# Shaping an antibody Fv against a DUF4314 domain

A tryptophan marks this site on a DUF4314 domain-containing protein, lying on a strand that runs into a loop of methionines and aspartates. The structures are computed rather than measured, and whether binding rises, falls or holds is likewise a computational prediction.

Target sequence: MKPISKERLAHLRKQYPAGARVQLLWMDDMQAPPTGTKGTVWGVDDTGSIMVQWDNGSSLNVVYGIDSCKVIDEKSREEA

Starting Fv: VH: QVQLVQSGAEVKKPGSSVKVSCKASGGTFSNSGVSWVRQAPGQGLEWMGGILTLSGTTNYAQKFQGRVTITADESTSTAYMELSSLRSEDTAVYYCARPDIFTTEISVIWGQGTMVTVSS VL: DIQMTQSPSTLSASVGDRVTITCRASRDIYEALAWYQQKPGKAPKLLIYLADDLKSGVPSRFSGSGSGTEFTLTISSLQPDDFATYYCQQHLSAIDWTFGGGTKVEIK

The two are predicted to dock like this:
């Protein structure tokens, strides 16, 4: 993997702050949780990997440029 | 914008094999998976199998297990699907499909399709 | 393999009709269900993912619902552009997909 740019890393950290709720869209890993699994971000490491505690127990990272997830509004979903 | 360009139409005899290519061009090619889906004339979509391009892990639908081989070549951004022991029922359009991971929603990019005709 | 059972296989409708298509999975797939539209000679077009998330650019008359094993695609007011074949697809795993048998929506 190429080193992530300083600018890209700063953008990821703004987009994925600790405590953000996310939902998995795509992960290139045999051990991936099911598509749609929700989790909580606990940081973005210096390589640009989004560190997530998934609700199913997994702790696999979302790797920028390989995997993808989206930020969700958990409060709105839970109240519906 | 990434595009998937597939190899051209093929006419094959029963018992032979076909190998269809799927090349990513334009934009950045990511290390994402590739799926192969076929559609016989007048019929529905049928998933054949896929490959996780980073790990090389493959998974094949039960129906095609033993006849299909899916590979990828990262250096050329090309995936391949090879189907052996062809029969007339294998006449179909064969599509490659892959995720576009640079969006905040699920997005799937499809190749243009490759017609494979199996006839004696 | 996860089996996907889609109904009906063919549906005749008029412009303006509310159209409902259903899909059943052979086991719990949570929300991991997509709906595709396909017109003759074209690759499928993704409309909805994760059961109810509408793709950007897809008209709001399309909606999805369901979870677990039962899922529905609804077109609230059928338009001429909507006469096509629709497929559900489970996408629980990145390399384990299954399509339903399809529903052809025809002009009445």
């Amino acid at each position: 993997m190429k080193p992530i740019s300083k600018e890209r890393l700063a953008h990821l950290r703004k987009q994925y702050p600790a405590g953000a709720r996310v939902q998995l869209l795509w992960m290139d890993d045999m051990q991936a949780p099911p598509t749609g699994t929700k989790g909580t971000v606990w940081g973005v490491d210096d390589t640009g990997s989004i560190m997530v505690q998934w609700d199913n127990g997994s702790s696999l990272n979302v790797v920028y440029g390989i995997d993808s997830c989206k930020v969700i509004d958990e409060k709105s979903r839970e109240e519906a | 914008q990434v595009q998937l360009v597939q190899s051209g139409a093929e006419v094959k005899k029963p018992g032979s094999s076909v190998k269809v290519s799927c090349k990513a061009s334009g934009g950045t090619f990511s290390n994402s998976g590739v799926s192969w889906v076929r559609q016989a004339p007048g019929q529905g979509l049928e998933w054949m199998g896929g490959i996780l391009t980073l790990s090389g892990t493959t998974n094949y639908a039960q129906k095609f297990q033993g006849r299909v081989t899916i590979t990828a070549d990262e250096s050329t951004s090309t995936a391949y699907m090879e189907l052996s022991s062809l029969r007339s029922e294998d006449t179909a359009v064969y599509y490659c499909a892959r995720p576009d991971i640079f969006t905040t929603e699920i997005s799937v990019i499809w190749g243009q399709g490759t017609m494979v005709t199996v006839s004696s | 393999d996860i089996q996907m059972t889609q109904s009906p296989s063919t549906l005749s409708a008029s412009v303006g009709d509310r159209v409902t298509i259903t899909c059943r999975a052979s086991r719990d797939i949570y929300e991991a269900l997509a709906w595709y539209q396909q017109k003759p000679g074209k690759a499928p077009k993704l409309l909805i993912y994760l059961a109810d998330d509408l793709k950007s650019g897809v008209p709001s008359r399309f909606s999805g619902s369901g979870s677990g094993t039962e899922f529905t695609l609804t077109i609230s007011s059928l338009q001429p552009d909507d006469f096509a074949t629709y497929y559900c697809q489970q996408h629980l795993s990145a390399i384990d997909w299954t399509f339903g048998g399809g529903t052809k929506v025809e002009i009445k």

Binder residues are marked HC (heavy chain) or LC (light chain) and numbered sequentially along each chain; unmarked residues belong to the target. Each mutant is made from and compared with the reference, the best design so far.

## What happens with asparagine in place of HC Ser32?

The modelled interface deteriorates. Both versions of this CDR-H1 residue rest against Trp26, and LC Tyr30 even gains a contact with Pro34, so the contacts do not explain the setback. Serine stays.

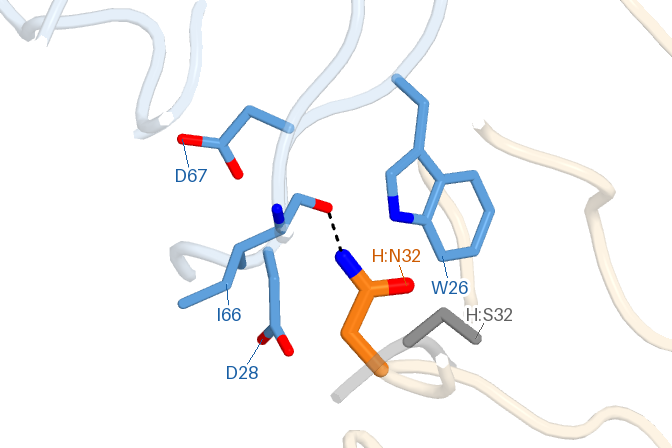
Asparagine in place of HC Ser32 near Trp26 and Ile66, with the old side chain gray, the new one orange and target residues blue. Only one of the repeated predictions is pictured each time, with dashes for its possible hydrogen bonds; the discussion ignores those that don't recur across predictions.

## How do leucine in place of HC Thr53 and tyrosine in place of LC Leu50 fare?

The mutant is far less likely to bind, by the model, and is dropped. In the reference, HC Thr53 (CDR-H2) grazes Asp28, while LC Leu50 (CDR-L2) lies against Gln23, Thr35 and Gly36. Either larger side chain might crowd the target, but the mutant has no reliable placement to show this.

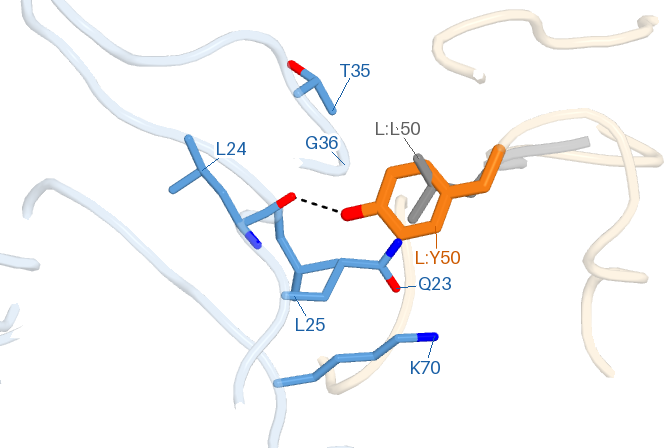
Tyrosine in place of LC Leu50, near Gln23, Thr35 and Gly36.

## What about serine in place of HC Leu54 with lysine in place of LC Tyr49?

Together they are expected to reduce affinity sharply, and neither is kept. HC Leu54 (CDR-H2) covers Ile66, and the framework residue LC Tyr49 brushes Leu25 and Lys70. Serine offers little hydrophobic surface and lysine could repel Lys70, though the mutant's position is too uncertain to confirm either effect.

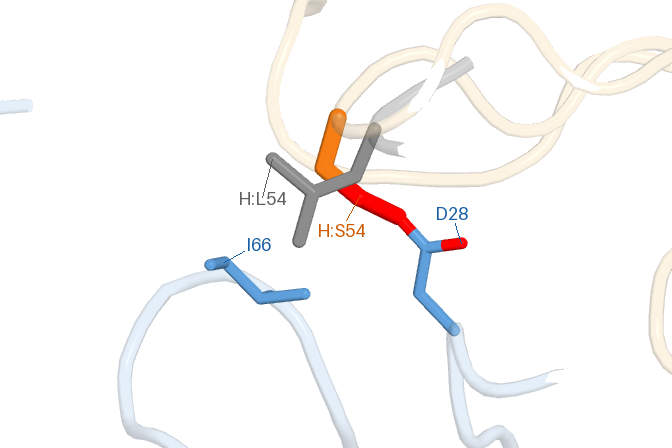
Serine in place of HC Leu54, near Asp28 and Ile66.

## What does threonine in place of LC Asp53 do?

Binding becomes less likely, by the model. The CDR-L2 aspartate forms a salt bridge with Lys70, which neutral threonine cannot make. That probably explains the decline, although the model cannot place the mutant with confidence. Aspartate remains.

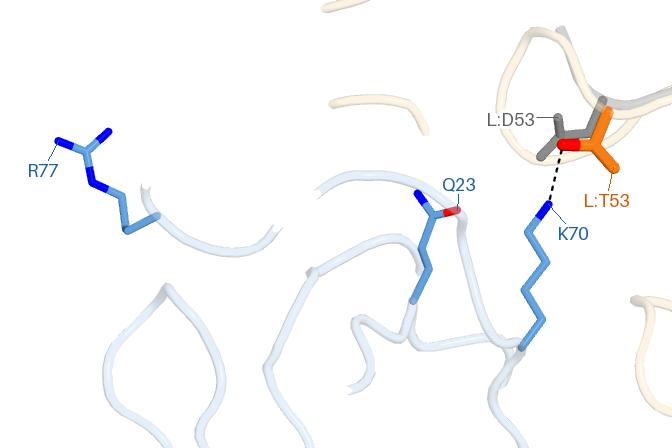
Threonine in place of LC Asp53, near Gln23, Lys70 and Arg77.

## What follows from tyrosine in place of HC Gly33?

This replacement is expected to reduce affinity and is set aside. The CDR-H1 glycine only skims Trp26 and Asp28, whereas tyrosine hydrogen-bonds to the backbone of Ile66. New contacts form with Trp26, Pro34 and Thr35, but HC Thr57 leaves Met30, suggesting that the ring forces a costly rearrangement.

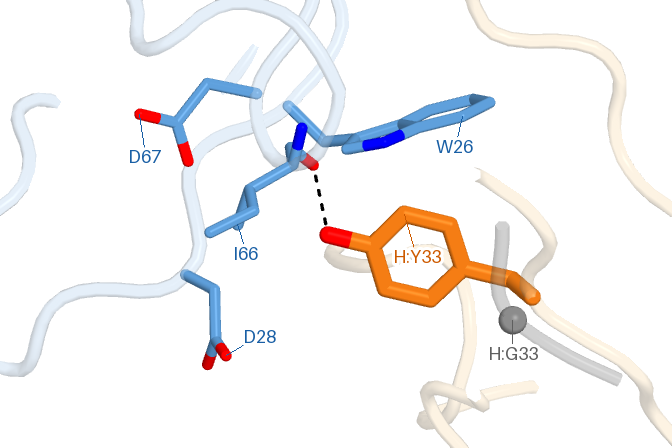
Tyrosine in place of HC Gly33 near Trp26, Asp28 and Ile66, with the old binder laid onto the new pose.

## How do valine in place of HC Ile101 and glutamate in place of HC Thr104 fare?

The modelled interface improves, making this CDR-H3 double mutant the reference. Valine keeps isoleucine's contacts with Trp26, Gly65 and Ile66 and adds Asp67 and Ser68, perhaps because a shorter side chain lets the loop settle closer. Glutamate hydrogen-bonds to Gln15, which threonine hardly reaches. LC Tyr30 takes over from LC Leu92 against Pro34. The credit cannot be divided between the replacements.

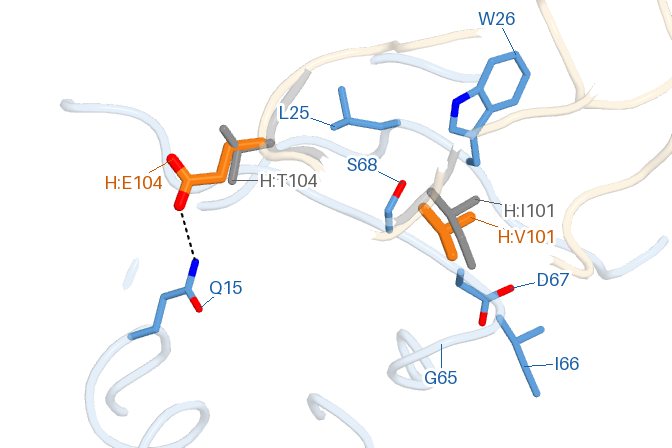
Valine in place of HC Ile101 and glutamate in place of HC Thr104, with Gln15, Trp26 and Gly65 through Ser68.

## What happens with phenylalanine in place of HC Pro99?

A large drop in affinity is expected, so proline stays. Its compact ring sits against Trp26 and restrains the CDR-H3 backbone. Phenylalanine is bulkier and removes that restraint, which may be why no dependable binding arrangement emerges.

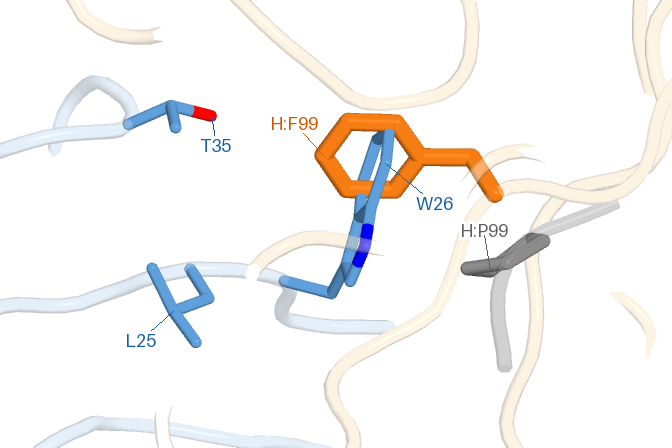
Phenylalanine in place of HC Pro99 near Leu25, Trp26 and Thr35, laid onto the earlier design's pose.

## What does glutamate in place of LC Leu92 do?

The modelled interface holds about level, and the reference stands. Leucine and glutamate make the same hydrogen bonds to Thr35 through the CDR-L3 backbone, which probably explains why such different side chains serve alike.

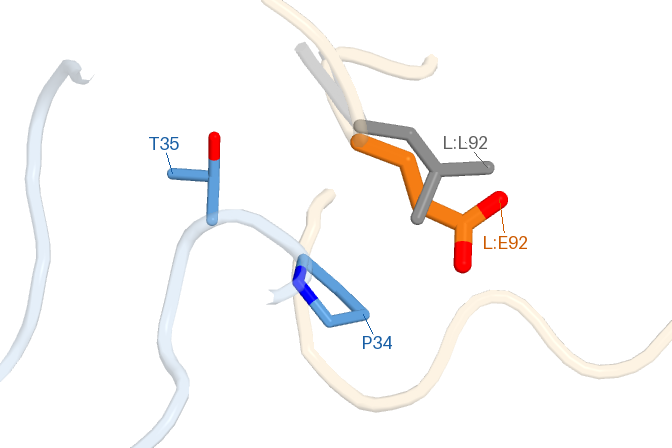
Glutamate in place of LC Leu92, beside Pro34 and Thr35.

## What about glutamate in place of LC Leu50 with asparagine in place of LC Asp53?

By the model, binding is much less likely, and both are discarded. This CDR-L2 pair puts a charge where leucine meets Gln23, Thr35 and Gly36, and removes the charge facing Lys70. Either could hurt, and the mutant's placement is too doubtful to tell them apart.

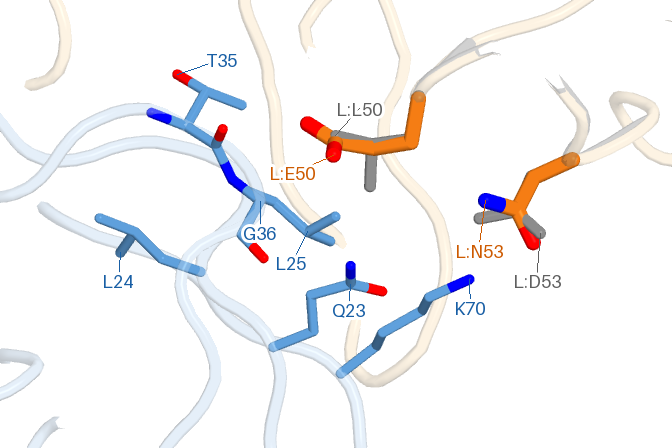
Glutamate in place of LC Leu50 and asparagine in place of LC Asp53 near Gln23, Thr35 and Lys70, laid onto the earlier design's pose.

## How does asparagine in place of HC Ser32 fare in the current reference?

Expected affinity is essentially unchanged, so serine is retained. In this background both small polar residues hydrogen-bond to the backbone of Ile66. The contrast with the earlier attempt suggests that the replacement's effect depends on its surroundings.

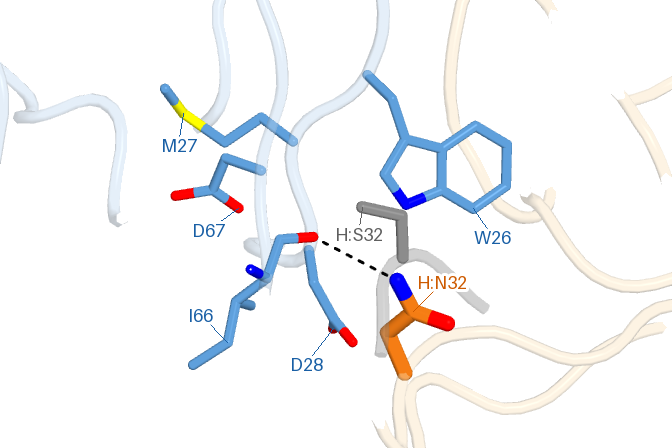
Asparagine in place of HC Ser32, near Trp26, Asp28 and Ile66.

## What follows from leucine in place of HC Phe29?

The mutant is about as likely to bind, by the model, and is not adopted. The CDR-H1 phenylalanine scarcely meets Gly65 and leucine makes no lasting target contact, so little seems at stake. Elsewhere, LC Leu92 returns to Pro34.

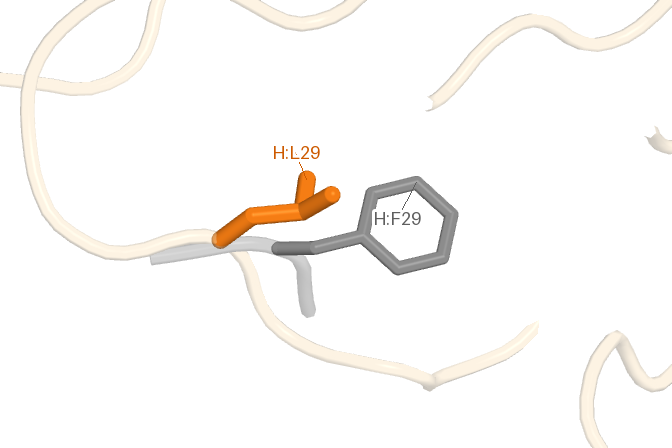
Leucine in place of HC Phe29, with no target residue close enough to be drawn.

## What happens with lysine in place of both HC Pro99 and HC Phe102?

The modelled interface deteriorates, leaving the reference as it is. HC Lys99 still meets Trp26, but HC Lys102 trades the ring's packing against Tyr64 and Gly65 for a hydrogen bond from its backbone to Ser68. HC Val101 also loses Gly65, Ile66 and Asp67. The pair appears to loosen the hold of CDR-H3 on this loop.

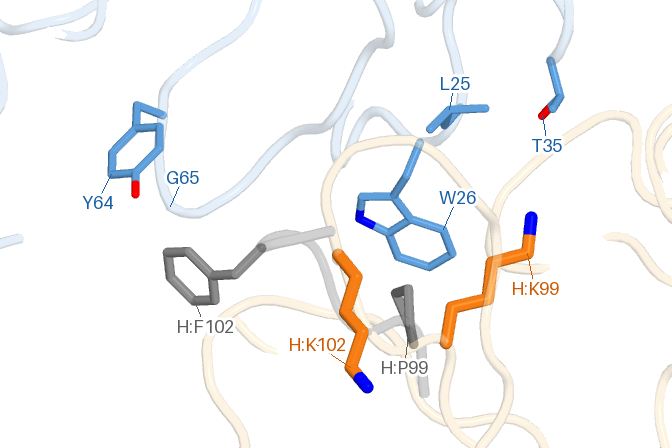
Lysine in place of HC Pro99 and HC Phe102, near Trp26, Tyr64 and Gly65.

## What does tyrosine in place of HC Ile106 do?

It is expected to enhance affinity, and the mutant becomes the reference. In CDR-H3, isoleucine contacts Leu25 and Trp26, while tyrosine contacts Leu25. LC Leu92 regains Pro34, and LC His91 loses its packing against Thr35. A broad ring may cover Leu25 better, but these contacts do not clearly explain the gain.

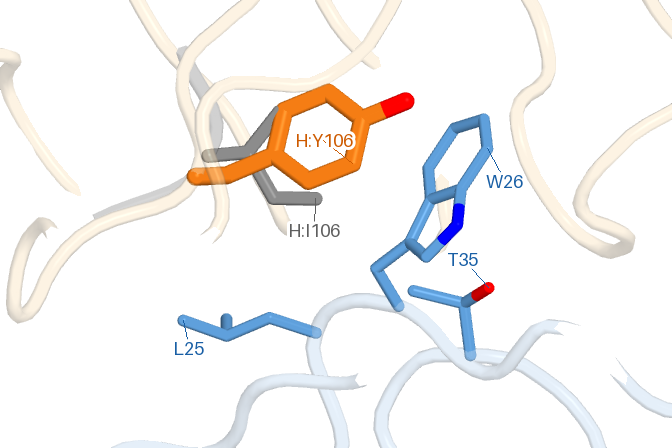
Tyrosine in place of HC Ile106, near Leu25, Trp26 and Thr35.

## What about alanine in place of HC Thr53?

Binding is more likely, by the model, and alanine is carried forward. Threonine only grazes Asp28, but now the backbones of both HC Ala53 and HC Leu54 hydrogen-bond to it, and LC Ile95 reaches Met30. The smaller side chain probably lets CDR-H2 approach the aspartate.

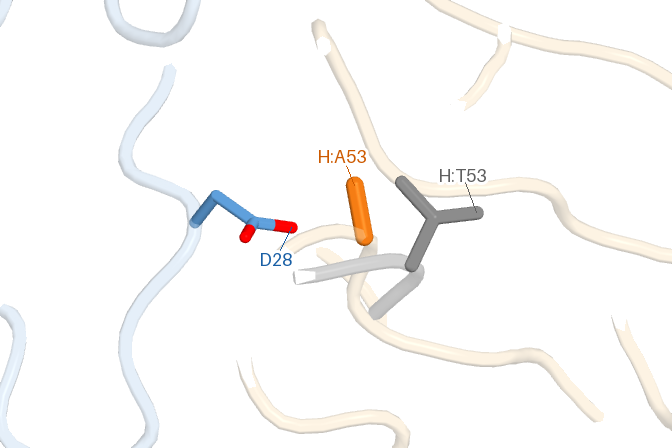
Alanine in place of HC Thr53, beside Asp28.

## How does phenylalanine in place of HC Gly33 fare?

The modelled interface deteriorates badly, and glycine stays. The ring presses on Trp26, which glycine only skims, and HC Val108 joins it there. However, LC Tyr30 loses Pro34, LC Tyr49 loses Leu25 and LC Ile95 loses Met30. As with tyrosine, bulk here seems to disturb the wider fit.

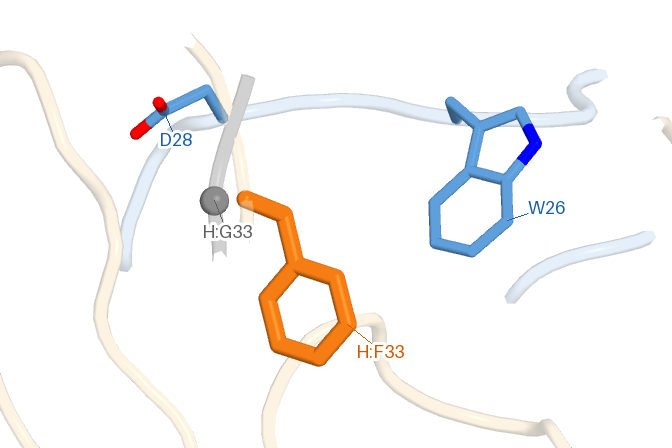
Phenylalanine in place of HC Gly33, near Trp26 and Asp28.

## What follows from asparagine in place of LC Ala32 with proline in place of LC Ala94?

The pair is expected to reduce affinity greatly and is dropped. LC Ala32 (CDR-L1) just reaches Thr35, and LC Ala94 (CDR-L3) nestles against Trp26. Asparagine could crowd its neighbors or proline could reshape its loop, but without a trustworthy placement neither can be singled out.

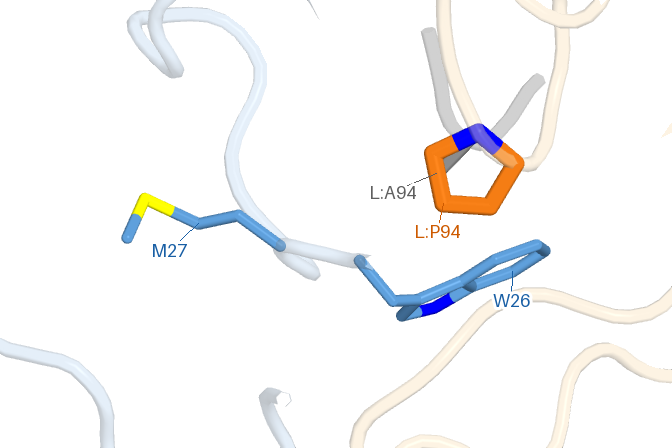
Proline in place of LC Ala94 near Trp26 and Met27, laid onto the earlier design's pose.

## Which design comes out best?

The best design carries HC Ala53, HC Val101, HC Glu104 and HC Tyr106. Its interface is confidently modelled, and it is predicted to be far more likely to bind than the starting Fv.

Final Fv: VH: QVQLVQSGAEVKKPGSSVKVSCKASGGTFSNSGVSWVRQAPGQGLEWMGGILALSGTTNYAQKFQGRVTITADESTSTAYMELSSLRSEDTAVYYCARPDVFTEEYSVIWGQGTMVTVSS VL: DIQMTQSPSTLSASVGDRVTITCRASRDIYEALAWYQQKPGKAPKLLIYLADDLKSGVPSRFSGSGSGTEFTLTISSLQPDDFATYYCQQHLSAIDWTFGGGTKVEIK

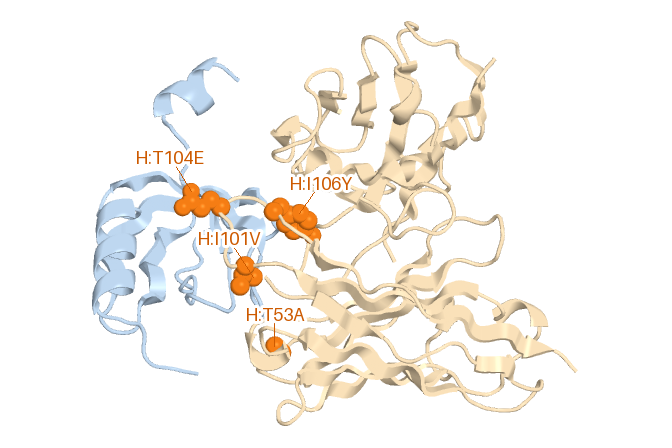
The final complex, with the target pale blue, the binder pale orange and side chains that differ from the start as orange spheres.

## What does this target want from a binder?

The predictions favor nonpolar cover for Trp26, supplied in the best design by HC Pro99, HC Val101, HC Tyr106, LC Ala94 and LC Trp97. Hydrophobic side chains also meet Met30 (HC Leu52, LC Ile95), the Tyr64 to Ile66 loop (HC Leu54, HC Val101, HC Phe102) and the patch around Thr35 (LC Leu50), while tyrosines cover Leu25 and Pro34.

For polar contacts, they favor an acidic residue at LC 53 facing Lys70, and a small one at HC 53 so that the backbone can reach Asp28. HC Glu104 bonds to Gln15, though its benefit is never tested alone. Thr35 is held by the backbones of LC 91 and LC 92, and the latter accepts leucine or glutamate.

The model argues against aromatic rings at HC 33, giving up proline at HC 99, and removing the charge at LC 53. Tyrosine or glutamate at LC 50 also looks risky, though each appears only alongside another replacement.